# Designing a minibinder against a Prosthecochloris thermonuclease family protein

An arginine stands out from a helix on the target, offering a long stem for packing and a charged tip for hydrogen bonds. It lies among several serines, beside a short strand bearing a proline, two valines and another arginine. The target is a thermonuclease family protein from Prosthecochloris, possibly a single domain of it, and the binder is a helical protein of 81 residues. All structures here are computed, as is every verdict on whether a change helps, harms or preserves binding; nothing is measured.

Target sequence: MPEKYDQWQPVRVYDGDSFTLRRNNHTEEVRLYGIDCPEKHQPWSSRARSFTSSKLANGNIRVEPVEKDRYGRTVAWVYTGSENLNRELLRNGLAWHYSYYAQDTSLERLQEDARNAAKGLWSAADPEPPWEYRRKNAYRATSTGNRTPVSPVTEPSLQQ

Starting binder: QRSYEEEKAEARAVLKEMGLSEAKQDELIRRVNELAKKTPVPNPEFMAQAIEIALEAVGDGEYTMENVQEVAAALRRLAER

Predicted structure:
Amino acid sequence: MPEKYDQWQPVRVYDGDSFTLRRNNHTEEVRLYGIDCPEKHQPWSSRARSFTSSKLANGNIRVEPVEKDRYGRTVAWVYTGSENLNRELLRNGLAWHYSYYAQDTSLERLQEDARNAAKGLWSAADPEPPWEYRRKNAYRATSTGNRTPVSPVTEPSLQQ
Amino acid sequence: QRSYEEEKAEARAVLKEMGLSEAKQDELIRRVNELAKKTPVPNPEFMAQAIEIALEAVGDGEYTMENVQEVAAALRRLAER
């Protein structure tokens, strides 16, 4: 039944940190603030996507916008019930904190705790960050044969 | 009122539509039953974990959030039997 018109509903989850939400007639493309989940085909990518999908499917979604990125996505803190999804992904070793946010000590600490506990992606000896993976794959053809540059999409550029 | 076997058959049908083999369906149902022994049903924590188990089995496959909601409903009904 459509009694939840005024609540955010998930439409599609692309990866652990990127998804489409809908509320009434409004659709938002959301990117999680301060974190970067494994890209498609990286180890742990499916786990991060399924974690995010399961949390969003449980409902009670709140979006706290921070900014818009250069692709028009809403960069945000996202809550599912009382949980902060951005932080839970870090705590479970399913995301990286992007380094240009080094002054965000709470996110850095969560990543370090997960690393020290060998959680998720930190169970591997030499995990590759998604921004390095994207950079290496920026010059390869897509699965459809199209050559499309792939830029880092984790945060707006703050250091210039 | 539907029996456990009827709910199991419906859960398997939904999982088959998402591309899971019969072997993966069997393993998923076994894991959900084990989870139900440890976690009260209905319970949001149980449902989140059950959904995550199902989506891990799907892996890199494509799914919509409507598919996820169908799986969740099927697993809830099954666990309540």
């Amino acid at each position: 039944m459509p009694e939840k018109y005024d609540q955010w509903q998930p439409v599609r989850v692309y990866d652990g940190d990127s998804f489409t939400l809908r509320r009434n007639n409004h659709t938002e493309e959301v990117r999680l603030y301060g974190i970067d989940c494994p890209e498609k085909h990286q180890p742990w990518s499916s786990r991060a996507r399924s974690f995010t999908s399961s949390k969003l499917a449980n409902g009670n979604i709140r979006v706290e916008p921070v900014e818009k990125d250069r692709y028009g996505r809403t960069v945000a803190w996202v809550y599912t019930g009382s949980e902060n999804l951005n932080r839970e992904l870090l705590r479970n070793g399913l995301a990286w904190h992007y380094s240009y946010y080094a002054q965000d000590t709470s996110l850095e600490r969560l990543q370090e705790d997960a690393r020290n506990a060998a959680k998720g992606l930190w169970s591997a000896a030499d995990p590759e960050p998604p921004w390095e993976y994207r950079r290496k794959n920026a010059y390869r053809a897509t699965s459809t044969g199209n050559r499309t540059p792939v830029s880092p999409v984790t945060e707006p550029s703050l250091q210039q | 009122q539907r029996s456990y076997e009827e709910e199991k058959a419906e859960a398997r049908a939904v999982l088959k539509e998402m591309g899971l083999s019969e072997a993966k369906q069997d393993e998923l149902i076994r894991r959900v039953n084990e989870l139900a022994k440890k976690t009260p049903v209905p319970n949001p924590e149980f449902m989140a974990q059950a959904i995550e188990i199902a989506l891990e089995a799907v892996g890199d496959g494509e799914y919509t959030m409507e598919n996820v909601q169908e799986v969740a409903a099927a697993l809830r009904r099954l666990a309540e039997r």

That helical arginine is target R49. In the starting model it hydrogen bonds to the backbone of binder G59 and G61, in the loop between helices 3 and 4. From the same loop, Y63 lies against R49 and hydrogen bonds to target S53, while E62 forms a salt bridge with target R12. On helix 3, binder I51 and L55 rest on target S54 and S50, respectively. On helix 4, binder M65 nestles among target P10, V11, V13, S53 and A57.

Each variant is compared with the template, the leading design at that point.

## Variant 1: P44L and G61L

P44L with G61L gives a poorer predicted binder, and the starting design remains the template. Before the change, binder P44 on helix 3 only grazes target N58, while the G61 backbone bonds to target R49. The variant cannot be placed reliably on the target. Glycine allows backbone angles that leucine resists, so the loop may be distorted, although losing the proline could also matter.

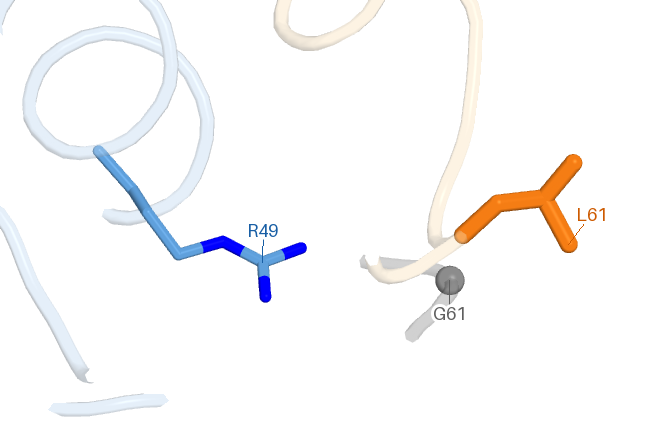
G61L overlaid on the earlier pose near target R49, with the old side chain gray, the new one orange and target residues blue. These views use one predicted model apiece and draw its polar contacts as dashes; the text follows the consensus of the predictions, so the two can differ.

## Variant 2: K8E and E56D

Together, K8E and E56D are predicted to improve binding, and both enter the template. Binder position 8, on helix 1, has no lasting contact with the target in either form. On helix 3, E56 merely brushes target S50, whereas D56 hydrogen bonds to it. The shorter acid plausibly holds its carboxylate at a better distance from the serine, but its effect is not separated from that of K8E.

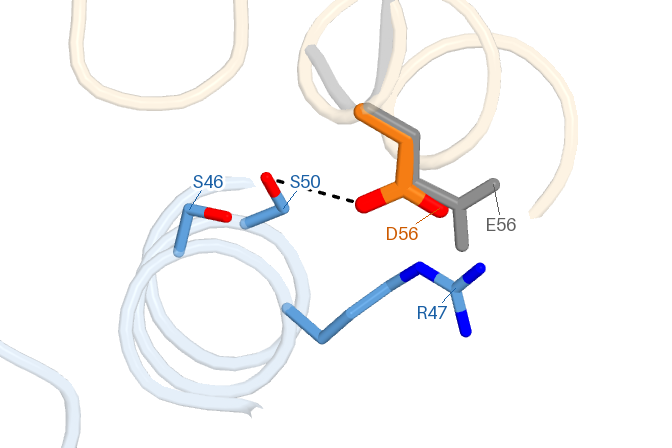
E56D with target S46, R47 and S50.

## Variant 3: V14K and Q69F

The variant carrying V14K and Q69F outperforms the template in silico and replaces it. Binder position 14, on helix 1, stays out of the interface. On helix 4, Q69 only skims target Q9, P10 and A57, while F69 settles against P10 and A57. An aromatic ring suits these small nonpolar surfaces and is the likelier source of the gain, though V14K may contribute.

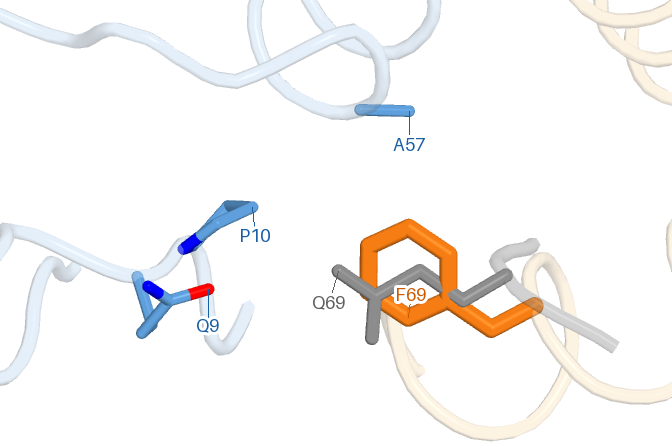
Q69F with target Q9, P10 and A57.

## Variant 4: D60Y and E62D

With D60Y and E62D, predicted binding is sharply reduced, so the template stands. In its loop, binder D60 lightly touches target S46 and R49, and E62 now forms salt bridges with both target R12 and K40. The variant has no dependable docked position. Aspartate keeps the charge but may fall short of these partners, and tyrosine may crowd the loop.

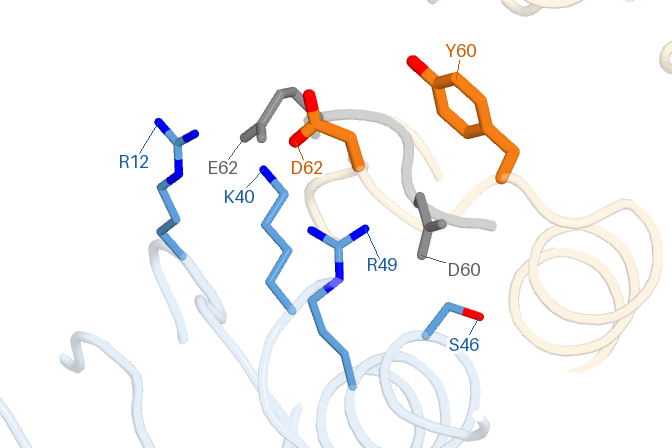
E62D and D60Y overlaid on the earlier pose, with target R12, K40, S46 and R49.

## Variant 5: I51Y and Y63Q

I51Y plus Y63Q is a far poorer predicted binder and is set aside. In the template, binder I51 rests on target S54, and Y63 lies across target R49 and S53, hydrogen bonding to the serine. Where the variant would sit is uncertain. Glutamine can form hydrogen bonds but lacks a broad ring, while tyrosine at 51 may be too large for the gap between the helices.

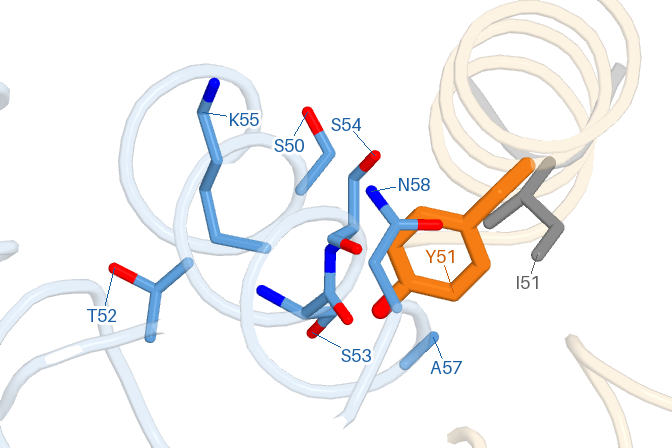
I51Y overlaid on the earlier pose, with target S54 and neighbors including S50, S53 and A57.

## Variant 6: E62K and Y63H

Combining E62K with Y63H is predicted to impair binding severely, and neither is kept. No trustworthy complex emerges. Binder K62 would bring a positive charge toward target R12 and K40, where glutamate forms salt bridges. Binder H63 offers target R49 a smaller ring and may not reproduce the hydrogen bond to target S53. Either could account for the loss.

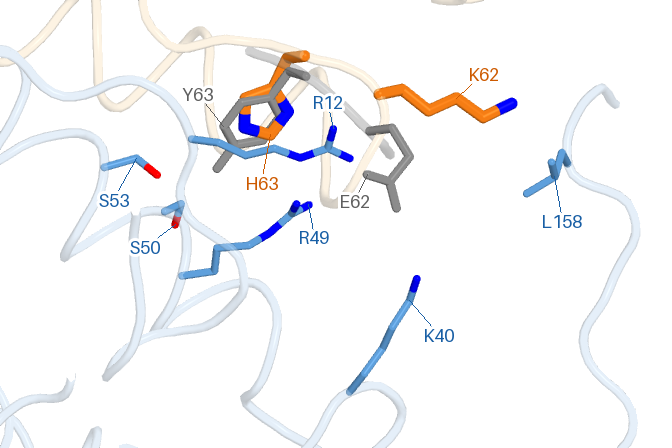
Y63H and E62K overlaid on the earlier pose, with target residues including R12, K40, R49 and S53.

## Variant 7: L55F and D60L

The pair L55F and D60L underperforms by a wide margin in silico, leaving the template as it is. Binder L55 fits against target S50, S53 and S54, with D60 at the fringe near target S46 and R49. The variant's placement is unresolved. Serines leave the opposing helix little recess for a rigid ring, so phenylalanine may push the helices apart. Leucine at 60 also removes a negative charge near the arginine.

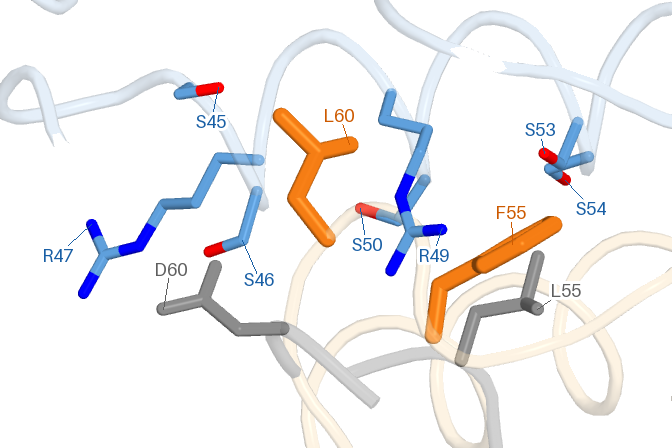
L55F and D60L overlaid on the earlier pose, with target residues including S46, R49, S50, S53 and S54.

## Variant 8: E62M and F69Q

Predicted binding falls steeply with E62M and F69Q, and both are discarded. Binder M62 only brushes target R12 and R49, so the salt bridges to R12 and K40 are gone. Binder Q69 lies against target A57 and hydrogen bonds to its backbone, but gives up the packing with target P10. The new bond apparently cannot offset the combined loss of charge pairing and aromatic contact.

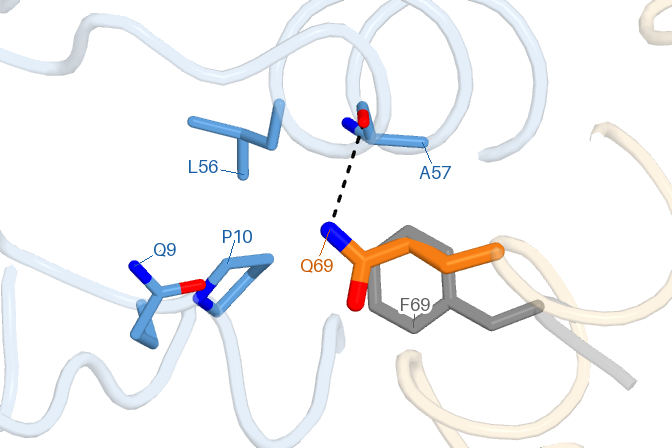
F69Q with target Q9, P10, L56 and A57.

## Variant 9: K24Q and N33S

K24Q with N33S makes a better predicted binder, which becomes the template. Both positions lie on binder helix 2, and neither engages the target consistently before or after. The contacts do not explain this gain.

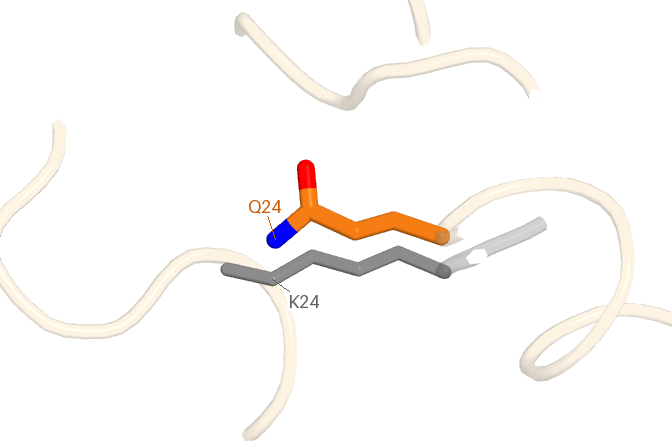
K24Q, with no target residue near enough to be drawn.

## Variant 10: A48N and G61W

A48N and G61W together greatly reduce predicted binding and are not carried forward. In the template, binder A48 on helix 3 just reaches target S54 and N58, and the G61 backbone bonds to target R49. The variant finds no well-defined binding mode. As with G61L, replacing glycine may strain the loop, though asparagine, a weaker helix former than alanine, could share responsibility.

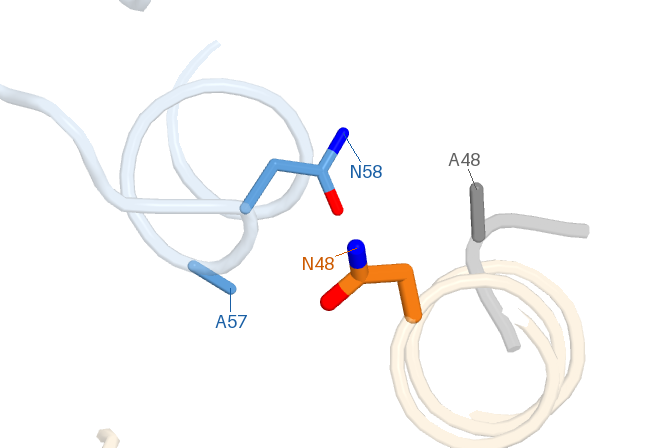
A48N with target A57 and N58.

## Variant 11: E52R and Y63H

In silico, E52R with Y63H underperforms heavily, so the template is retained. Binder E52, on helix 3, has only a glancing contact with target S54, whereas Y63 is closely engaged with target R49 and S53. The modelled docking becomes unreliable. A second large loss involving H63 suggests that histidine is a weak substitute here, but the charge reversal at 52 remains a possible cause.

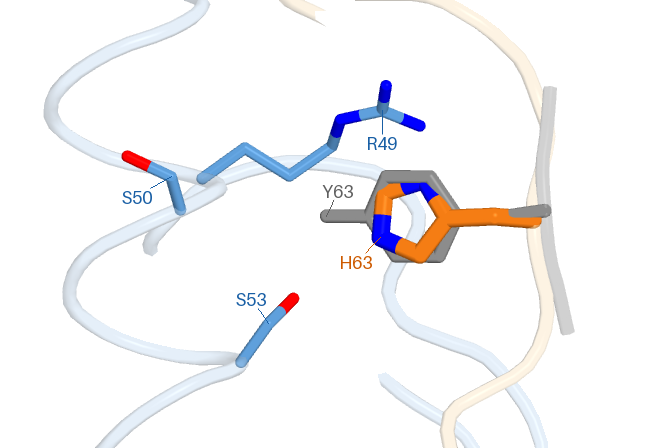
Y63H overlaid on the earlier pose, with target R49, S50 and S53.

## Variant 12: E52K and Y63F

E52K paired with Y63F is a poorer predicted binder and is not adopted. Binder K52 grazes target S50 and S54, much as glutamate grazes S54. Binder F63 preserves the packing against target R49 and S53 but, lacking a hydroxyl, loses the hydrogen bond to S53. The drop is milder than with E52R and Y63H, which suggests that the six-membered ring supports the pose and the hydroxyl adds to it. Neither comparison isolates position 63.

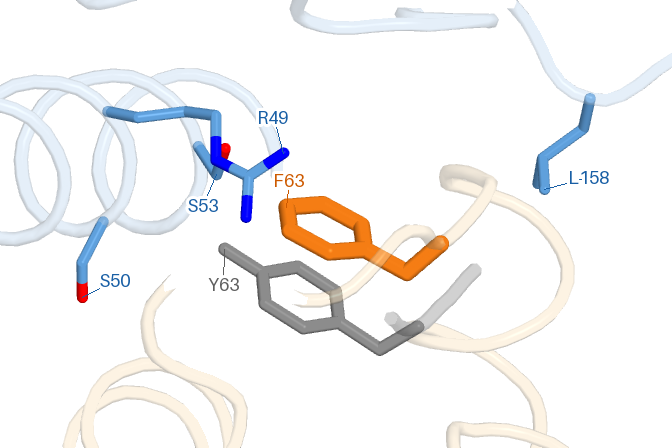
Y63F with target R49, S50, S53 and L158.

## Variant 13: D60N and F69Y

D60N and F69Y are jointly predicted to impair binding, and the template stays. Binder N60 keeps aspartate's faint contacts with target S46 and R49, but loses its charge and a slight touch on target H41. Binder Y69 still rests on target A57 but no longer on P10. The added hydroxyl may shift the ring off the proline, although neutralizing position 60 could also carry a cost.

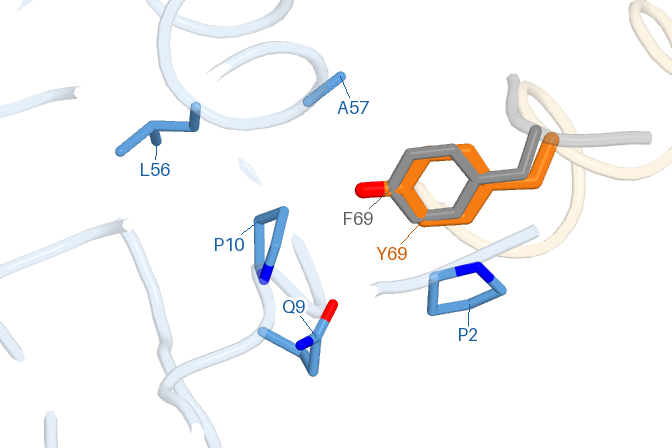
F69Y with target P2, Q9, P10, L56 and A57.

## Variant 14: E7L and A74F

With E7L and A74F, predicted binding is improved, and both join the template. Neither binder position, on helices 1 and 4 respectively, holds a contact with the target before or after. The differences appear along binder helix 3. P44 gains a backbone hydrogen bond to target N58, E52 comes to rest on target F51, and L55 gains a backbone hydrogen bond to target S50 while losing its packing with S54. The larger nonpolar side chains may alter how the binder's helices fit together, indirectly reseating helix 3.

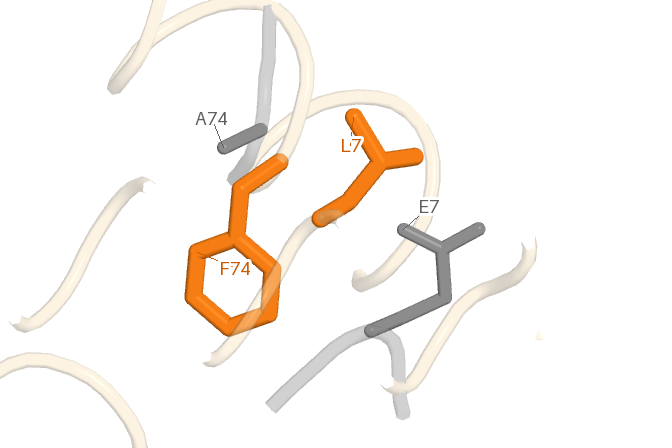
E7L and A74F with the old binder overlaid on the new pose and no target residue near enough to be drawn.

## Variant 15: L55F and Y63D

L55F combined with Y63D yields a much poorer predicted binder, which is dropped. In the template, binder L55 both packs against and backbone-bonds to target S50, while Y63 covers target R49 and S53. No convincing arrangement is found for the variant. Aspartate might seem a natural partner for arginine, but it cannot supply the ring's packing surface. Phenylalanine at 55 may again be too bulky.

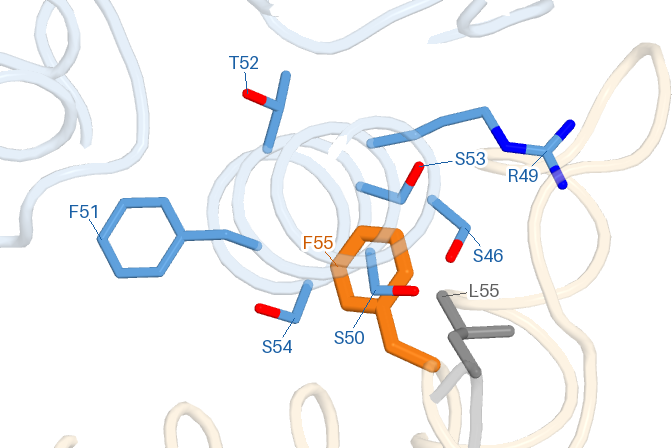
L55F overlaid on the earlier pose, with target residues including R49, S50, F51, S53 and S54.

## Variant 16: D60N and F69I

D60N with F69I is predicted to impair binding greatly, and the template is unchanged. The light contacts of binder D60 with target S46 and R49, and the packing of F69 against target P10 and A57, give way to an uncertain pose. D60N costs less when paired with F69Y, albeit on an earlier template. This suggests that short, branched isoleucine covers the patch less well than a ring.

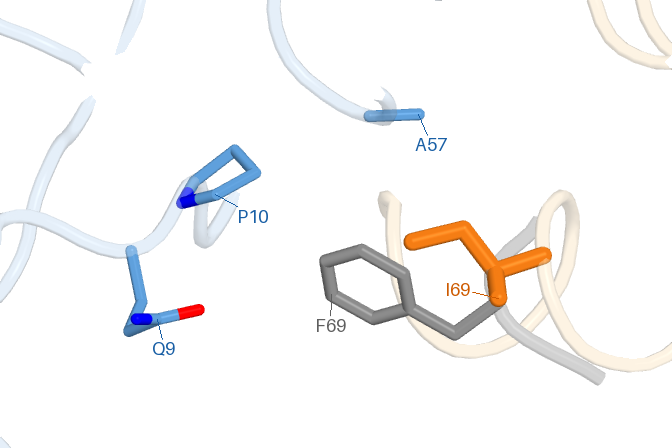
F69I with target Q9, P10 and A57.

## Variant 17: I51H and T64I

The variant with I51H and T64I strongly underperforms in silico and is not kept. In the template, binder I51 leans on target S54, and T64 in the loop only brushes target V11. The variant's position cannot be established. As with I51Y, a ring may fit poorly against the serine. Isoleucine at 64 also removes a hydroxyl that could stabilize the start of helix 4.

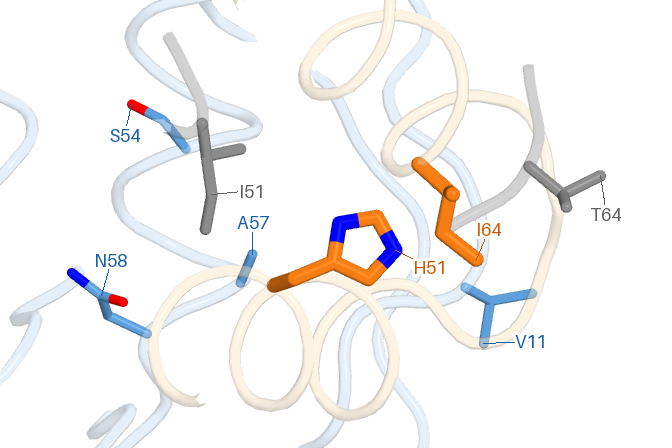
I51H and T64I overlaid on the earlier pose, with target V11, S54, A57 and N58.

## What the predictions favor at this site

The best design overall is variant 14, which carries E7L, K8E, V14K, K24Q, N33S, E56D, Q69F and A74F. It is a far better predicted binder than the starting design, and its interface is modelled with confidence.

Final binder: QRSYEELEAEARAKLKEMGLSEAQQDELIRRVSELAKKTPVPNPEFMAQAIEIALDAVGDGEYTMENVFEVAAFLRRLAER

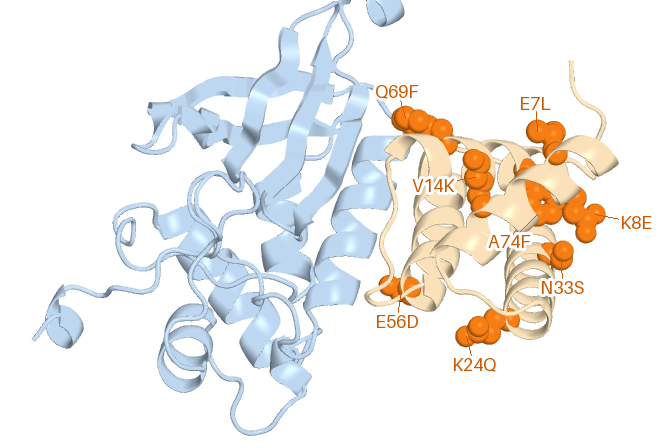
The final complex, with the target pale blue, the binder pale orange and side chains that differ from the start as orange spheres.

Because the substitutions come in pairs, preferences at single positions are inferences. Around target R49, the predictions favor a binder loop with glycines at 59 and 61 presenting backbone to the arginine, and tyrosine at 63 providing both a ring and a hydrogen bond to target S53. Glutamate at 62 supplies the charge and reach for target R12 and K40. Aspartate at 60 makes little contact, yet every variant replacing it fares worse.

Along the serine-rich target helix, the models favor aliphatic side chains at binder 51 and 55 and a short acid at 56 for target S50, with binder P44 and E52 reaching target N58 and F51. The nonpolar patch around target P10 and A57 is best served by phenylalanine at binder 69. Beside it, M65, which is never varied, fills the space by the target strand and forms a backbone-to-backbone hydrogen bond with target V11. Positions outside the interface can also improve predicted binding.

The predictions argue against bulk at binder 60 or 61, rings at 51 or 55, a positive charge at 52, shortening, neutralizing or reversing the acid at 62, and giving up the tyrosine at 63 or the phenylalanine at 69.